# Mutating a nanobody against FeoA1

The target is FeoA1 from Rhodospirillales.

Target sequence, possibly a single domain: MTHQELDGIVTLADLLPSQEAEIVRIETDDTVFKRRMQSLGVVLGTRVSLHRSAPLGDPRIYTLMGYSLGLRNAEARQIRVRVK

Starting nanobody, numbered sequentially rather than by an antibody scheme: QVKLEESGGGSVQAGGSLRLSCAASGHILRIYAMGWFRQVPGKEREGVARIRSADGRTWYADSVRDRFTISQDNAKNTVYLQMNSLKLEDTAIYYCTLEEIIDERYGILKEVWGQGTQVTVSS

A model of the two together, with the target as the first chain:
Amino acid sequence: MTHQELDGIVTLADLLPSQEAEIVRIETDDTVFKRRMQSLGVVLGTRVSLHRSAPLGDPRIYTLMGYSLGLRNAEARQIRVRVK
Amino acid sequence: QVKLEESGGGSVQAGGSLRLSCAASGHILRIYAMGWFRQVPGKEREGVARIRSADGRTWYADSVRDRFTISQDNAKNTVYLQMNSLKLEDTAIYYCTLEEIIDERYGILKEVWGQGTQVTVSS
């Protein structure tokens, strides 16, 4: 168990409905993905929550800064967040 | 950039029917799905129906299954919600939603919401 897990850091795909979190970092070797996420506002400190109306499974809809993004679970697992 | 315009809301007696329409403009390609949510004041919004644009696969909330039907006209970028056998509990603001594909490589969607249309069911 790492210190990150003890500090409430999980992946974006691990969020529960209506749970709020902040973006910590994007952990990926795919620099194209990383740049794309950053261009969409997925950067350190951005608040994010799982949209309750996304019971349709994969992809799931997340709310960021007043807009909503759908991400596949595989992609969301690359994004670390701190649960609030 | 994409705008959604709902129409067809209004007042109806219990047991009646209404048909909602939602037209998307400003974006002709890259629609993944369209659907409807509803919200009763003071409650969280809930999904009602959804249709995947490419193959027409549908989903319905249990509370509306067998009474509501979602359909699409892809040539007009429009979806419809036929609401039959309406109940008092169906009273809500109904919002059209659109899932736009904004990145094909990573499967990233953007969800767009309409302004909402009021449906009121009375006894």

Every structure and binding outcome described here is a computer prediction, and none has been measured.

1. What happens when the binder takes p.Arg105Asn, p.Tyr106Phe and p.Leu109Arg in its CDR3 loop? Arg105 grazes target Val32 and Arg72. Tyr106 lies against target Asp30, Val32 and Phe33, hydrogen-bonding to Asp30 and the Phe33 backbone. Leu109 rests on target Pro59 and Gly70, pairing backbones with the latter. Predicted binding is far weaker than for the starting design, which is kept. The variant has no reliable placement, so its contacts are unknown. Losing the tyrosine hydroxyl and putting a charge at a packed position are both plausible causes.

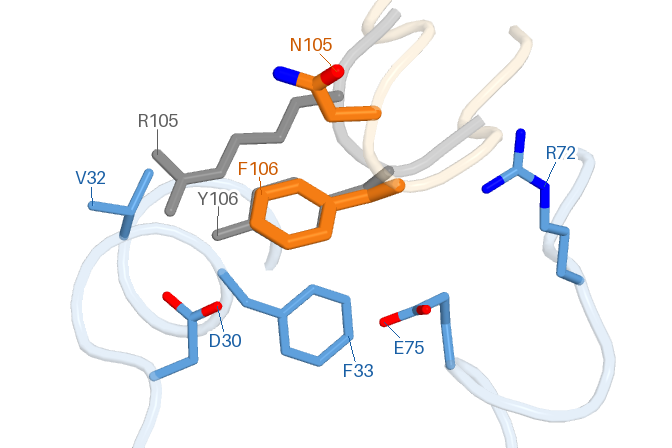
Binder mutations p.Tyr106Phe and p.Arg105Asn, with old side chains gray, new ones orange, and target residues, including Asp30, Val32 and Phe33, blue. Throughout, dashed lines are the polar contacts of just the one model drawn; the description keeps to bonds found in a majority of the models.

2. How does the binder fare with p.Arg105Val, p.Ile108Gln and p.Glu111His? Arg105 is peripheral, Ile108 nestles against target Met37, Leu40 and Leu71, and Glu111 touches target Ile61 while pairing backbones with Ser68. The variant is predicted to bind far worse than the starting design. No dependable pose emerges. A polar glutamine probably suits the hydrophobic patch around position 108 poorly, although the other mutations may contribute.

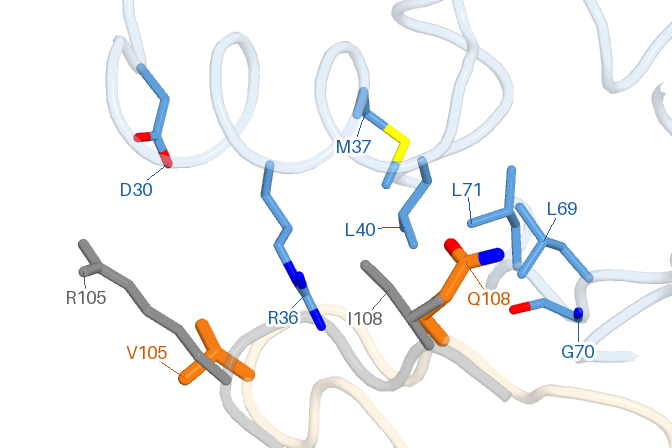
Mutations p.Ile108Gln and p.Arg105Val, overlaid on the earlier design's pose, with target Met37, Leu40 and Leu71.

3. What follows from p.Arg105Thr and p.Tyr106Phe, given that the arginine skims target Val32 and Arg72 and the tyrosine hydrogen-bonds to target Asp30 and Phe33? The pair is predicted to impair binding, so the starting design stays. The bound arrangement is uncertain. Phenylalanine keeps the ring but lacks the hydroxyl, which suggests that the tyrosine's hydrogen bonding matters, though the threonine's effect cannot be separated.

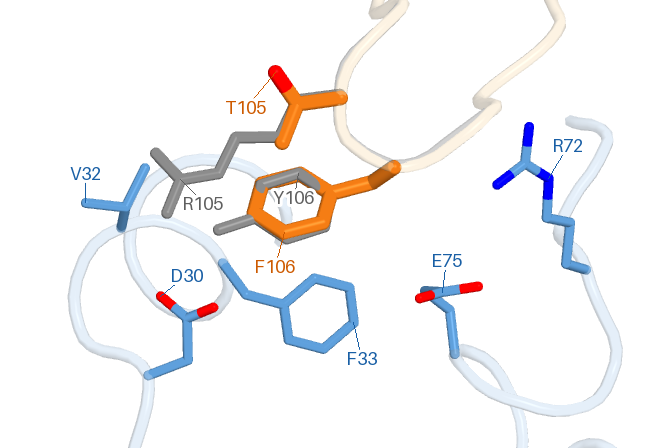
Mutations p.Tyr106Phe and p.Arg105Thr beside target Asp30, Val32, Phe33 and Arg72.

4. What do p.Asp103Glu, p.Tyr106Val and p.Leu109Ile do together? Binder Asp103 forms a salt bridge with target Arg36, Tyr106 covers target Asp30, Val32 and Phe33, and Leu109 meets target Pro59 and Gly70. They are predicted to destabilize the complex greatly and are dropped. New contacts cannot be assigned with confidence. Valine, lacking both ring and hydroxyl, is the likeliest cause, but a longer acid or a differently branched side chain could also disturb the fit.

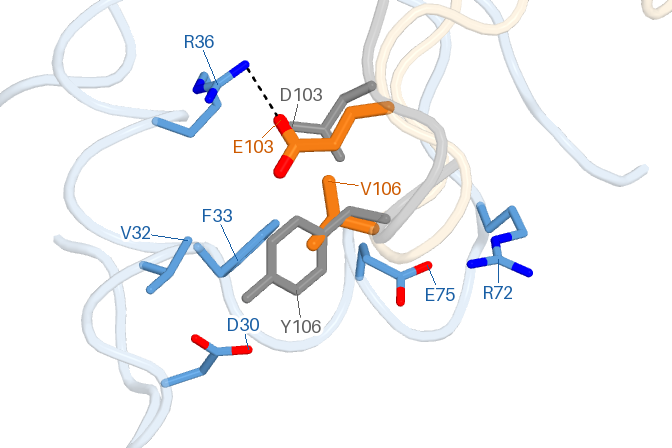
Mutations p.Tyr106Val and p.Asp103Glu with target Asp30, Phe33 and Arg36.

5. Where do p.Ile102Gly, p.Arg105Lys and p.Lys110Leu lead? Binder Ile102 leans on target Leu40 and hydrogen-bonds through its backbone to target Arg36. Arg105 only brushes target Val32 and Arg72, as Lys110 does target Ser68. Predicted binding is much weaker, leaving the starting design as the best design so far. The prediction settles on no clear pose. Glycine removes a packing side chain and frees the backbone, which may loosen CDR3.

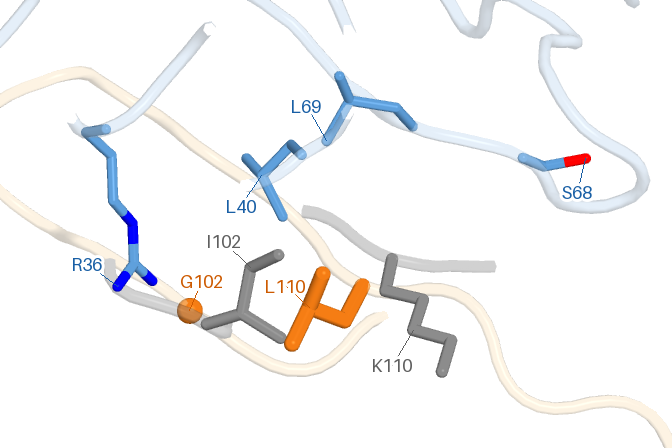
Mutations p.Ile102Gly and p.Lys110Leu with target Arg36, Leu40, Ser68 and Leu69.

6. What is the effect of p.Arg105Asp and p.Glu111Met, where Arg105 lightly touches target Val32 and Arg72, and Glu111 contacts target Ile61 and the Ser68 backbone? Predicted binding is essentially unchanged, and the starting design is retained. Asp105 grazes target Arg72, while Met111 keeps the backbone bond and lies against both Ile61 and Ser68. Unless opposing effects cancel, neither original charge seems essential.

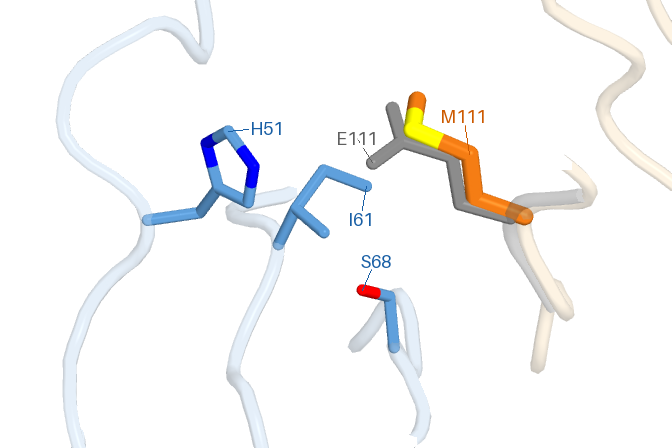
Mutation p.Glu111Met with target His51, Ile61 and Ser68.

7. How do p.Leu29Asn, p.Arg52Lys and p.Glu111Ala affect the complex? Binder Leu29 in CDR1 and Arg52 in CDR2 have no lasting target contact, whereas Glu111 meets target Ile61 and Ser68. The set is predicted to stabilize the complex, and this variant becomes the best design so far. Ala111 keeps the Ile61 contact and the backbone bond, Asn29 stays unengaged, and Lys52 brushes target Leu56. Binder Tyr32 also settles onto target Pro59. Alanine may supply what position 111 needs without excess bulk, though its contribution is not isolated.

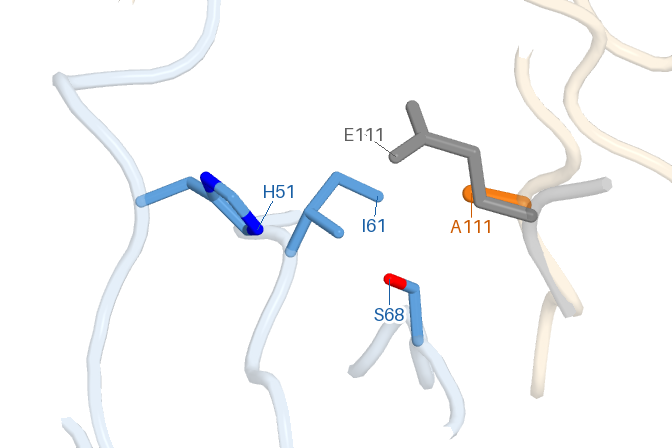
Mutation p.Glu111Ala with target His51, Ile61 and Ser68.

8. What comes of adding p.Leu109Val and p.Ala111Glu to this design? Leu109 sits on target Pro59 and Gly70, and Ala111 on target Ile61 with a backbone bond to Ser68. The variant is predicted to bind worse and is set aside. Both backbone pairings survive, but Val109 no longer reaches Pro59. Glu111 gains a salt bridge with target Arg52, so a new ion pair does not guarantee a gain. Partly removing glutamate from water may cost more than the bridge returns, and the shorter valine's share is unclear.

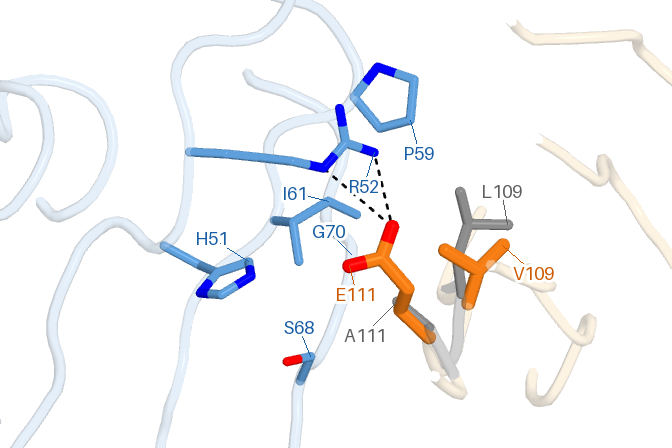
Mutations p.Leu109Val and p.Ala111Glu with target Arg52, Pro59, Ile61 and Gly70.

9. What if the binder instead takes p.Tyr106Asn, p.Lys110Gly and p.Ala111Ser? Tyr106 engages target Asp30, Val32 and Phe33, and here its backbone bonds to target Arg72. Lys110 skims target Ser68, and Ala111 meets target Ile61 and Ser68. Predicted binding is far weaker than for variant 7, which stands. No trustworthy pose is found. Asparagine probably cannot replace the ring's packing, and glycine may slacken the segment that pairs with the target strand.

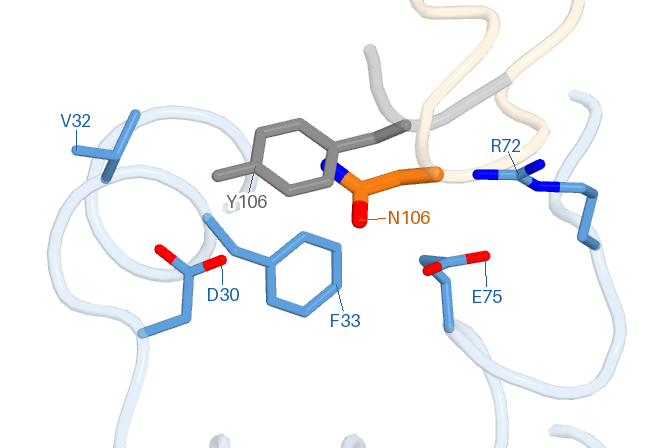
Mutation p.Tyr106Asn, overlaid on the earlier design's pose, with target Asp30, Val32 and Phe33.

10. How does a variant with p.Glu99Gln, p.Ile108Val and p.Ala111Thr compare? Binder Glu99 and Ala111 both touch target Ile61, and Ile108 fits against target Met37, Leu40, Leu69 and Leu71. It is predicted to bind far worse than variant 7. Val108 keeps the strand residues Leu69 and Leu71 but loses the helix residues Met37 and Leu40. Gln99 scarcely reaches Ile61, while Thr111 adds packing against target Ser68. An underfilled hydrophobic patch is a likely cause, perhaps compounded by the changes around Ile61.

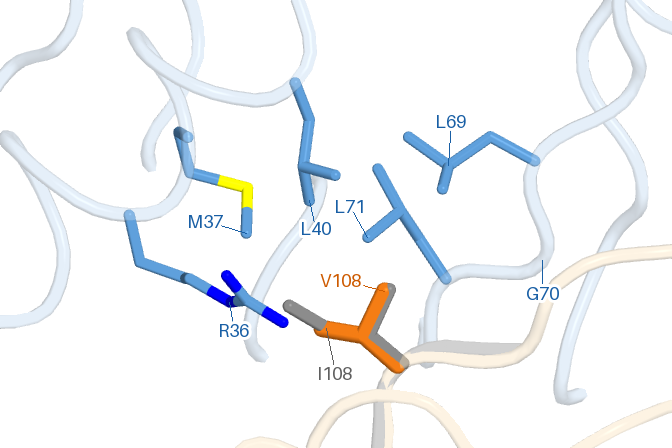
Mutation p.Ile108Val with target Met37, Leu40, Leu69 and Leu71.

11. What results from p.Trp59Val, p.Asp103Gln and p.Ala111Ser? Trp59 in CDR2 lies against target Pro55, Asp103 pairs with target Arg36, and Ala111 contacts target Ile61 and Ser68. The combination is predicted to impair binding severely and is discarded. The binder cannot be placed reliably. Losing both a broad aromatic surface and the charge needed for a salt bridge could explain this, and serine may also suit the nonpolar Ile61 less well.

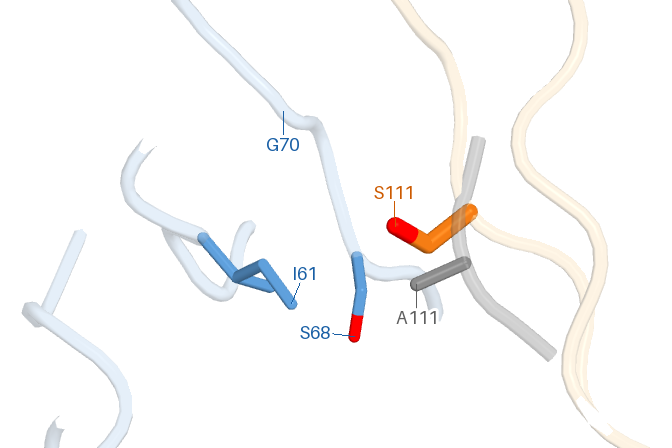
Mutation p.Ala111Ser with target Ile61, Ser68 and Gly70.

12. How does the complex respond to p.Asp103Ser, p.Ile108Leu and p.Leu109Phe? Asp103 bridges to target Arg36, Ile108 occupies the patch around target Met37 and Leu71, and Leu109 covers target Pro59 and Gly70. Predicted binding is weaker, so variant 7 remains. Ser103 hardly touches Arg36, whereas Leu108 keeps the same partners and Phe109 adds target Ile61. Binder Phe37 and Ile102 gain contact with target Ser53 and Leu40, respectively, while binder Tyr32 and Tyr106 lose target Pro59 and Val32. The added packing apparently fails to make up for these losses and the missing salt bridge.

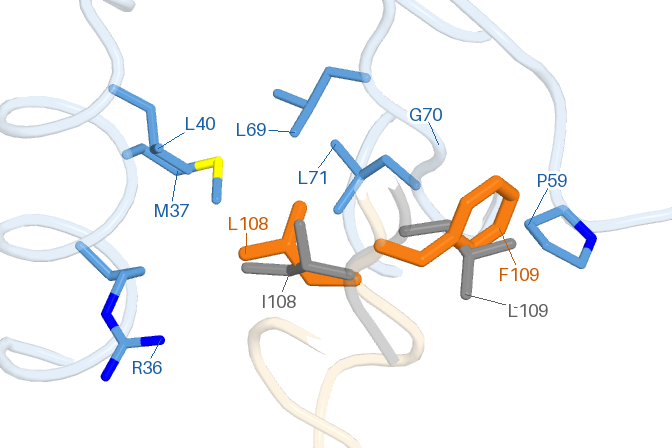
Mutations p.Ile108Leu and p.Leu109Phe with target Met37, Leu40, Pro59 and Gly70.

13. What about p.Asp103Tyr and p.Leu109Phe, which replace the salt-bridge partner of target Arg36 and the leucine on target Pro59 and Gly70? This pair is predicted to destabilize the complex and is not kept. Tyr103 lies along target Arg36 and Leu40 and hydrogen-bonds to Ser39, and Phe109 reaches target Ile61. Binder Ile108 trades target Met37 and Leu40 for Phe33. Binder Tyr32 loses Pro59 in both Phe109 variants, hinting that the larger ring displaces it, but both also lack the salt bridge.

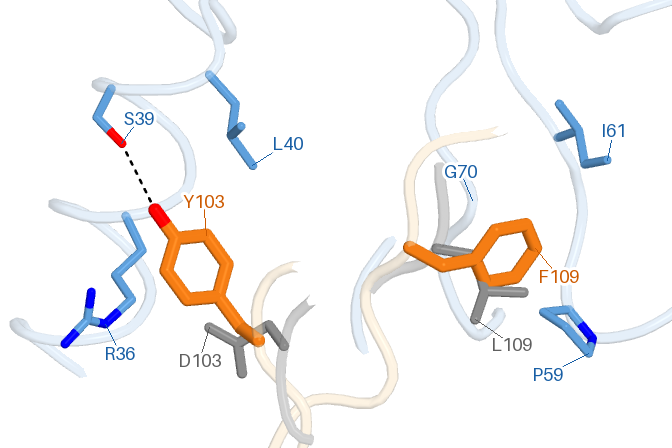
Mutations p.Leu109Phe and p.Asp103Tyr with target Arg36, Ser39, Pro59 and Ile61.

14. What do p.Asp103Glu, p.Arg105Leu and p.Ile108Met bring? Asp103 pairs with target Arg36, the Arg105 backbone here bonds to target Arg72, and Ile108 touches target Met37, Leu40, Leu69 and Leu71. Compared with variant 7, this one is predicted to bind much worse. Its pose is too uncertain for contacts to explain why. Glutamate preserves charge and methionine preserves hydrophobicity, so length and shape may matter at positions 103 and 108.

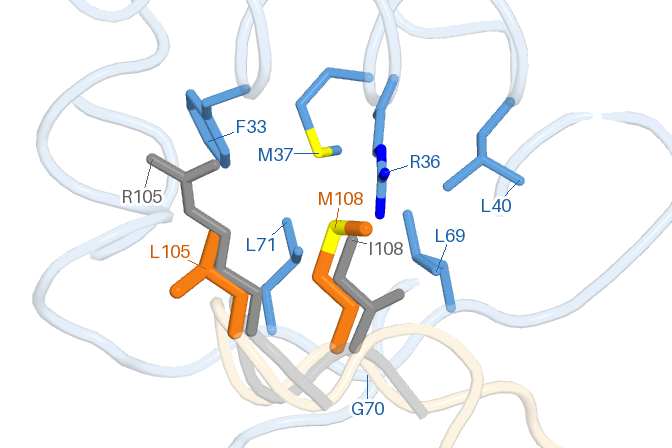
Mutations p.Ile108Met and p.Arg105Leu with target Phe33, Met37, Leu40 and Leu71.

15. What happens with p.Arg50Ile, p.Arg57Thr and p.Gly107Val? In CDR2, Arg50 rests on target Pro55 and Arg57 has no persistent contact, while Gly107 in CDR3 just reaches target Gly70 and Arg72. Predicted binding is stronger, making this the best design so far. Ile50 keeps Pro55, Thr57 remains unengaged, and Val107 now presses against Arg72. Valine may exploit that arginine's nonpolar stem, and isoleucine suits a proline ring, but the credit cannot be divided.

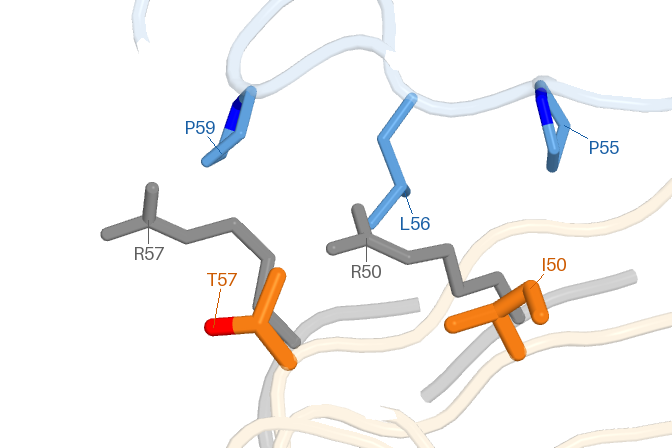
Mutations p.Arg50Ile and p.Arg57Thr with target Pro55, Leu56 and Pro59.

16. How do p.Glu100Asp and p.Leu109Val act on this design, in which Glu100 has no regular target partner and Leu109 contacts target Pro59 and Gly70? Predicted binding stays about level, and variant 15 is kept. Val109 retains its packing and backbone bond with Gly70 but loses Pro59, while binder Lys110 gains target Tyr67. Valine thus seems tolerable here, which points tentatively to Glu111 as the liability in variant 8.

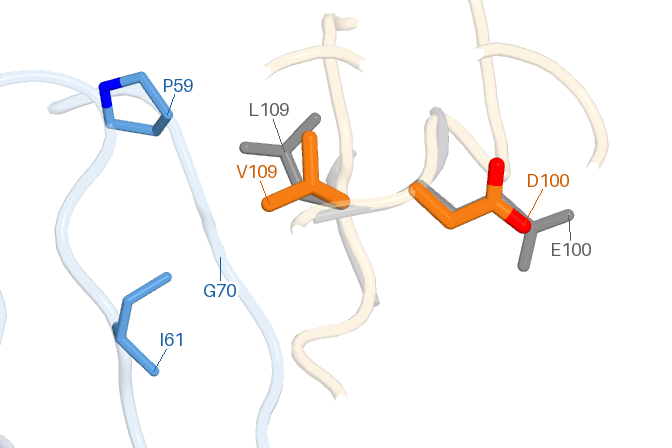
Mutations p.Leu109Val and p.Glu100Asp with target Pro59, Ile61 and Gly70.

17. What follows from p.Val107Leu and p.Lys110Ile, when Val107 rests on target Arg72 and Lys110 only grazes target Ser68? Together they are predicted to improve binding, and both are carried forward. Leu107 stays against Arg72, and Ile110 lies against target Tyr67. A branched hydrophobic residue suits both an aromatic neighbour and an extended backbone, so isoleucine may steady the strand pairing, though the larger leucine could also contribute.

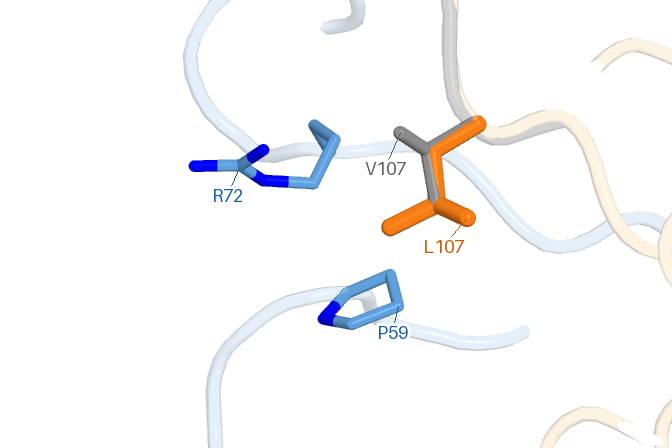
Mutation p.Val107Leu with target Pro59 and Arg72.

18. What is the effect of p.Tyr32Asp and p.Arg105Lys? Binder Tyr32 in CDR1 covers target Pro59, and Arg105 now skims target Asp30 and Val32. The variant is predicted to bind worse than variant 17 and is dropped. Neither new residue holds a target contact, and binder Ile50 loses target Pro55. Since position 105 accepts even a charge reversal in variant 6, removing the ring from Pro59 is the likelier cause.

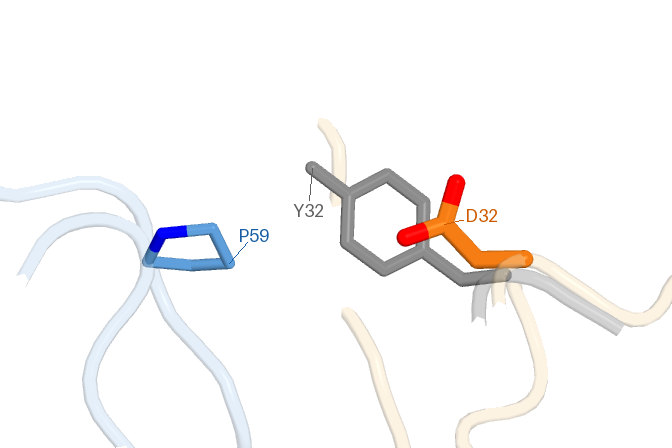
Mutation p.Tyr32Asp with target Pro59.

The best design overall is variant 17, which is predicted to bind far better than the starting nanobody, with a confidently modelled interface. It carries p.Leu29Asn, p.Arg50Ile, p.Arg52Lys, p.Arg57Thr, p.Gly107Leu, p.Lys110Ile and p.Glu111Ala.

Final sequence: QVKLEESGGGSVQAGGSLRLSCAASGHINRIYAMGWFRQVPGKEREGVAIIKSADGTTWYADSVRDRFTISQDNAKNTVYLQMNSLKLEDTAIYYCTLEEIIDERYLILIAVWGQGTQVTVSS

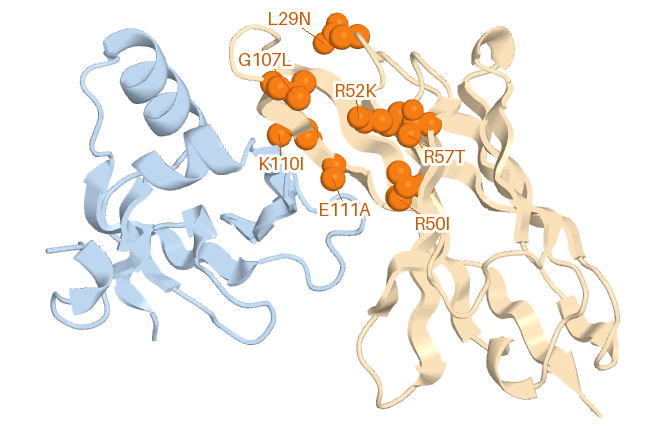
The whole final complex, with the target pale blue, the binder pale orange and side chains that differ from the start as orange spheres.

Against FeoA1, the predictions favor a CDR3 that pairs its backbone at positions 109 and 111 with target Gly70 and Ser68 while its side chains grip the nearby helix. They favor Asp103 for the salt bridge to target Arg36, Tyr106 with both ring and hydroxyl at target Asp30 and Phe33, and Ile108 among target Met37, Leu40 and Leu71. Along the target strand, the preferred binder residues are nonpolar: Leu107 on Arg72, leucine or perhaps valine at 109 on Gly70, Ile110 on Tyr67, and a small Ala111 on neighbouring Ile61. Binder Tyr32, Ile50 and Trp59 cover the target loop bearing Pro55 and Pro59, supported by framework Glu44 at target Arg52 and Trp113 at target His51.

Because the mutations come in groups, each single-position preference is an inference. With that limit, the predictions disfavor replacing Asp103 or Tyr106, shrinking position 108 or making it polar, putting a charged or aromatic residue at 109, introducing glycine into CDR3, and stripping aromatic cover from the target's prolines.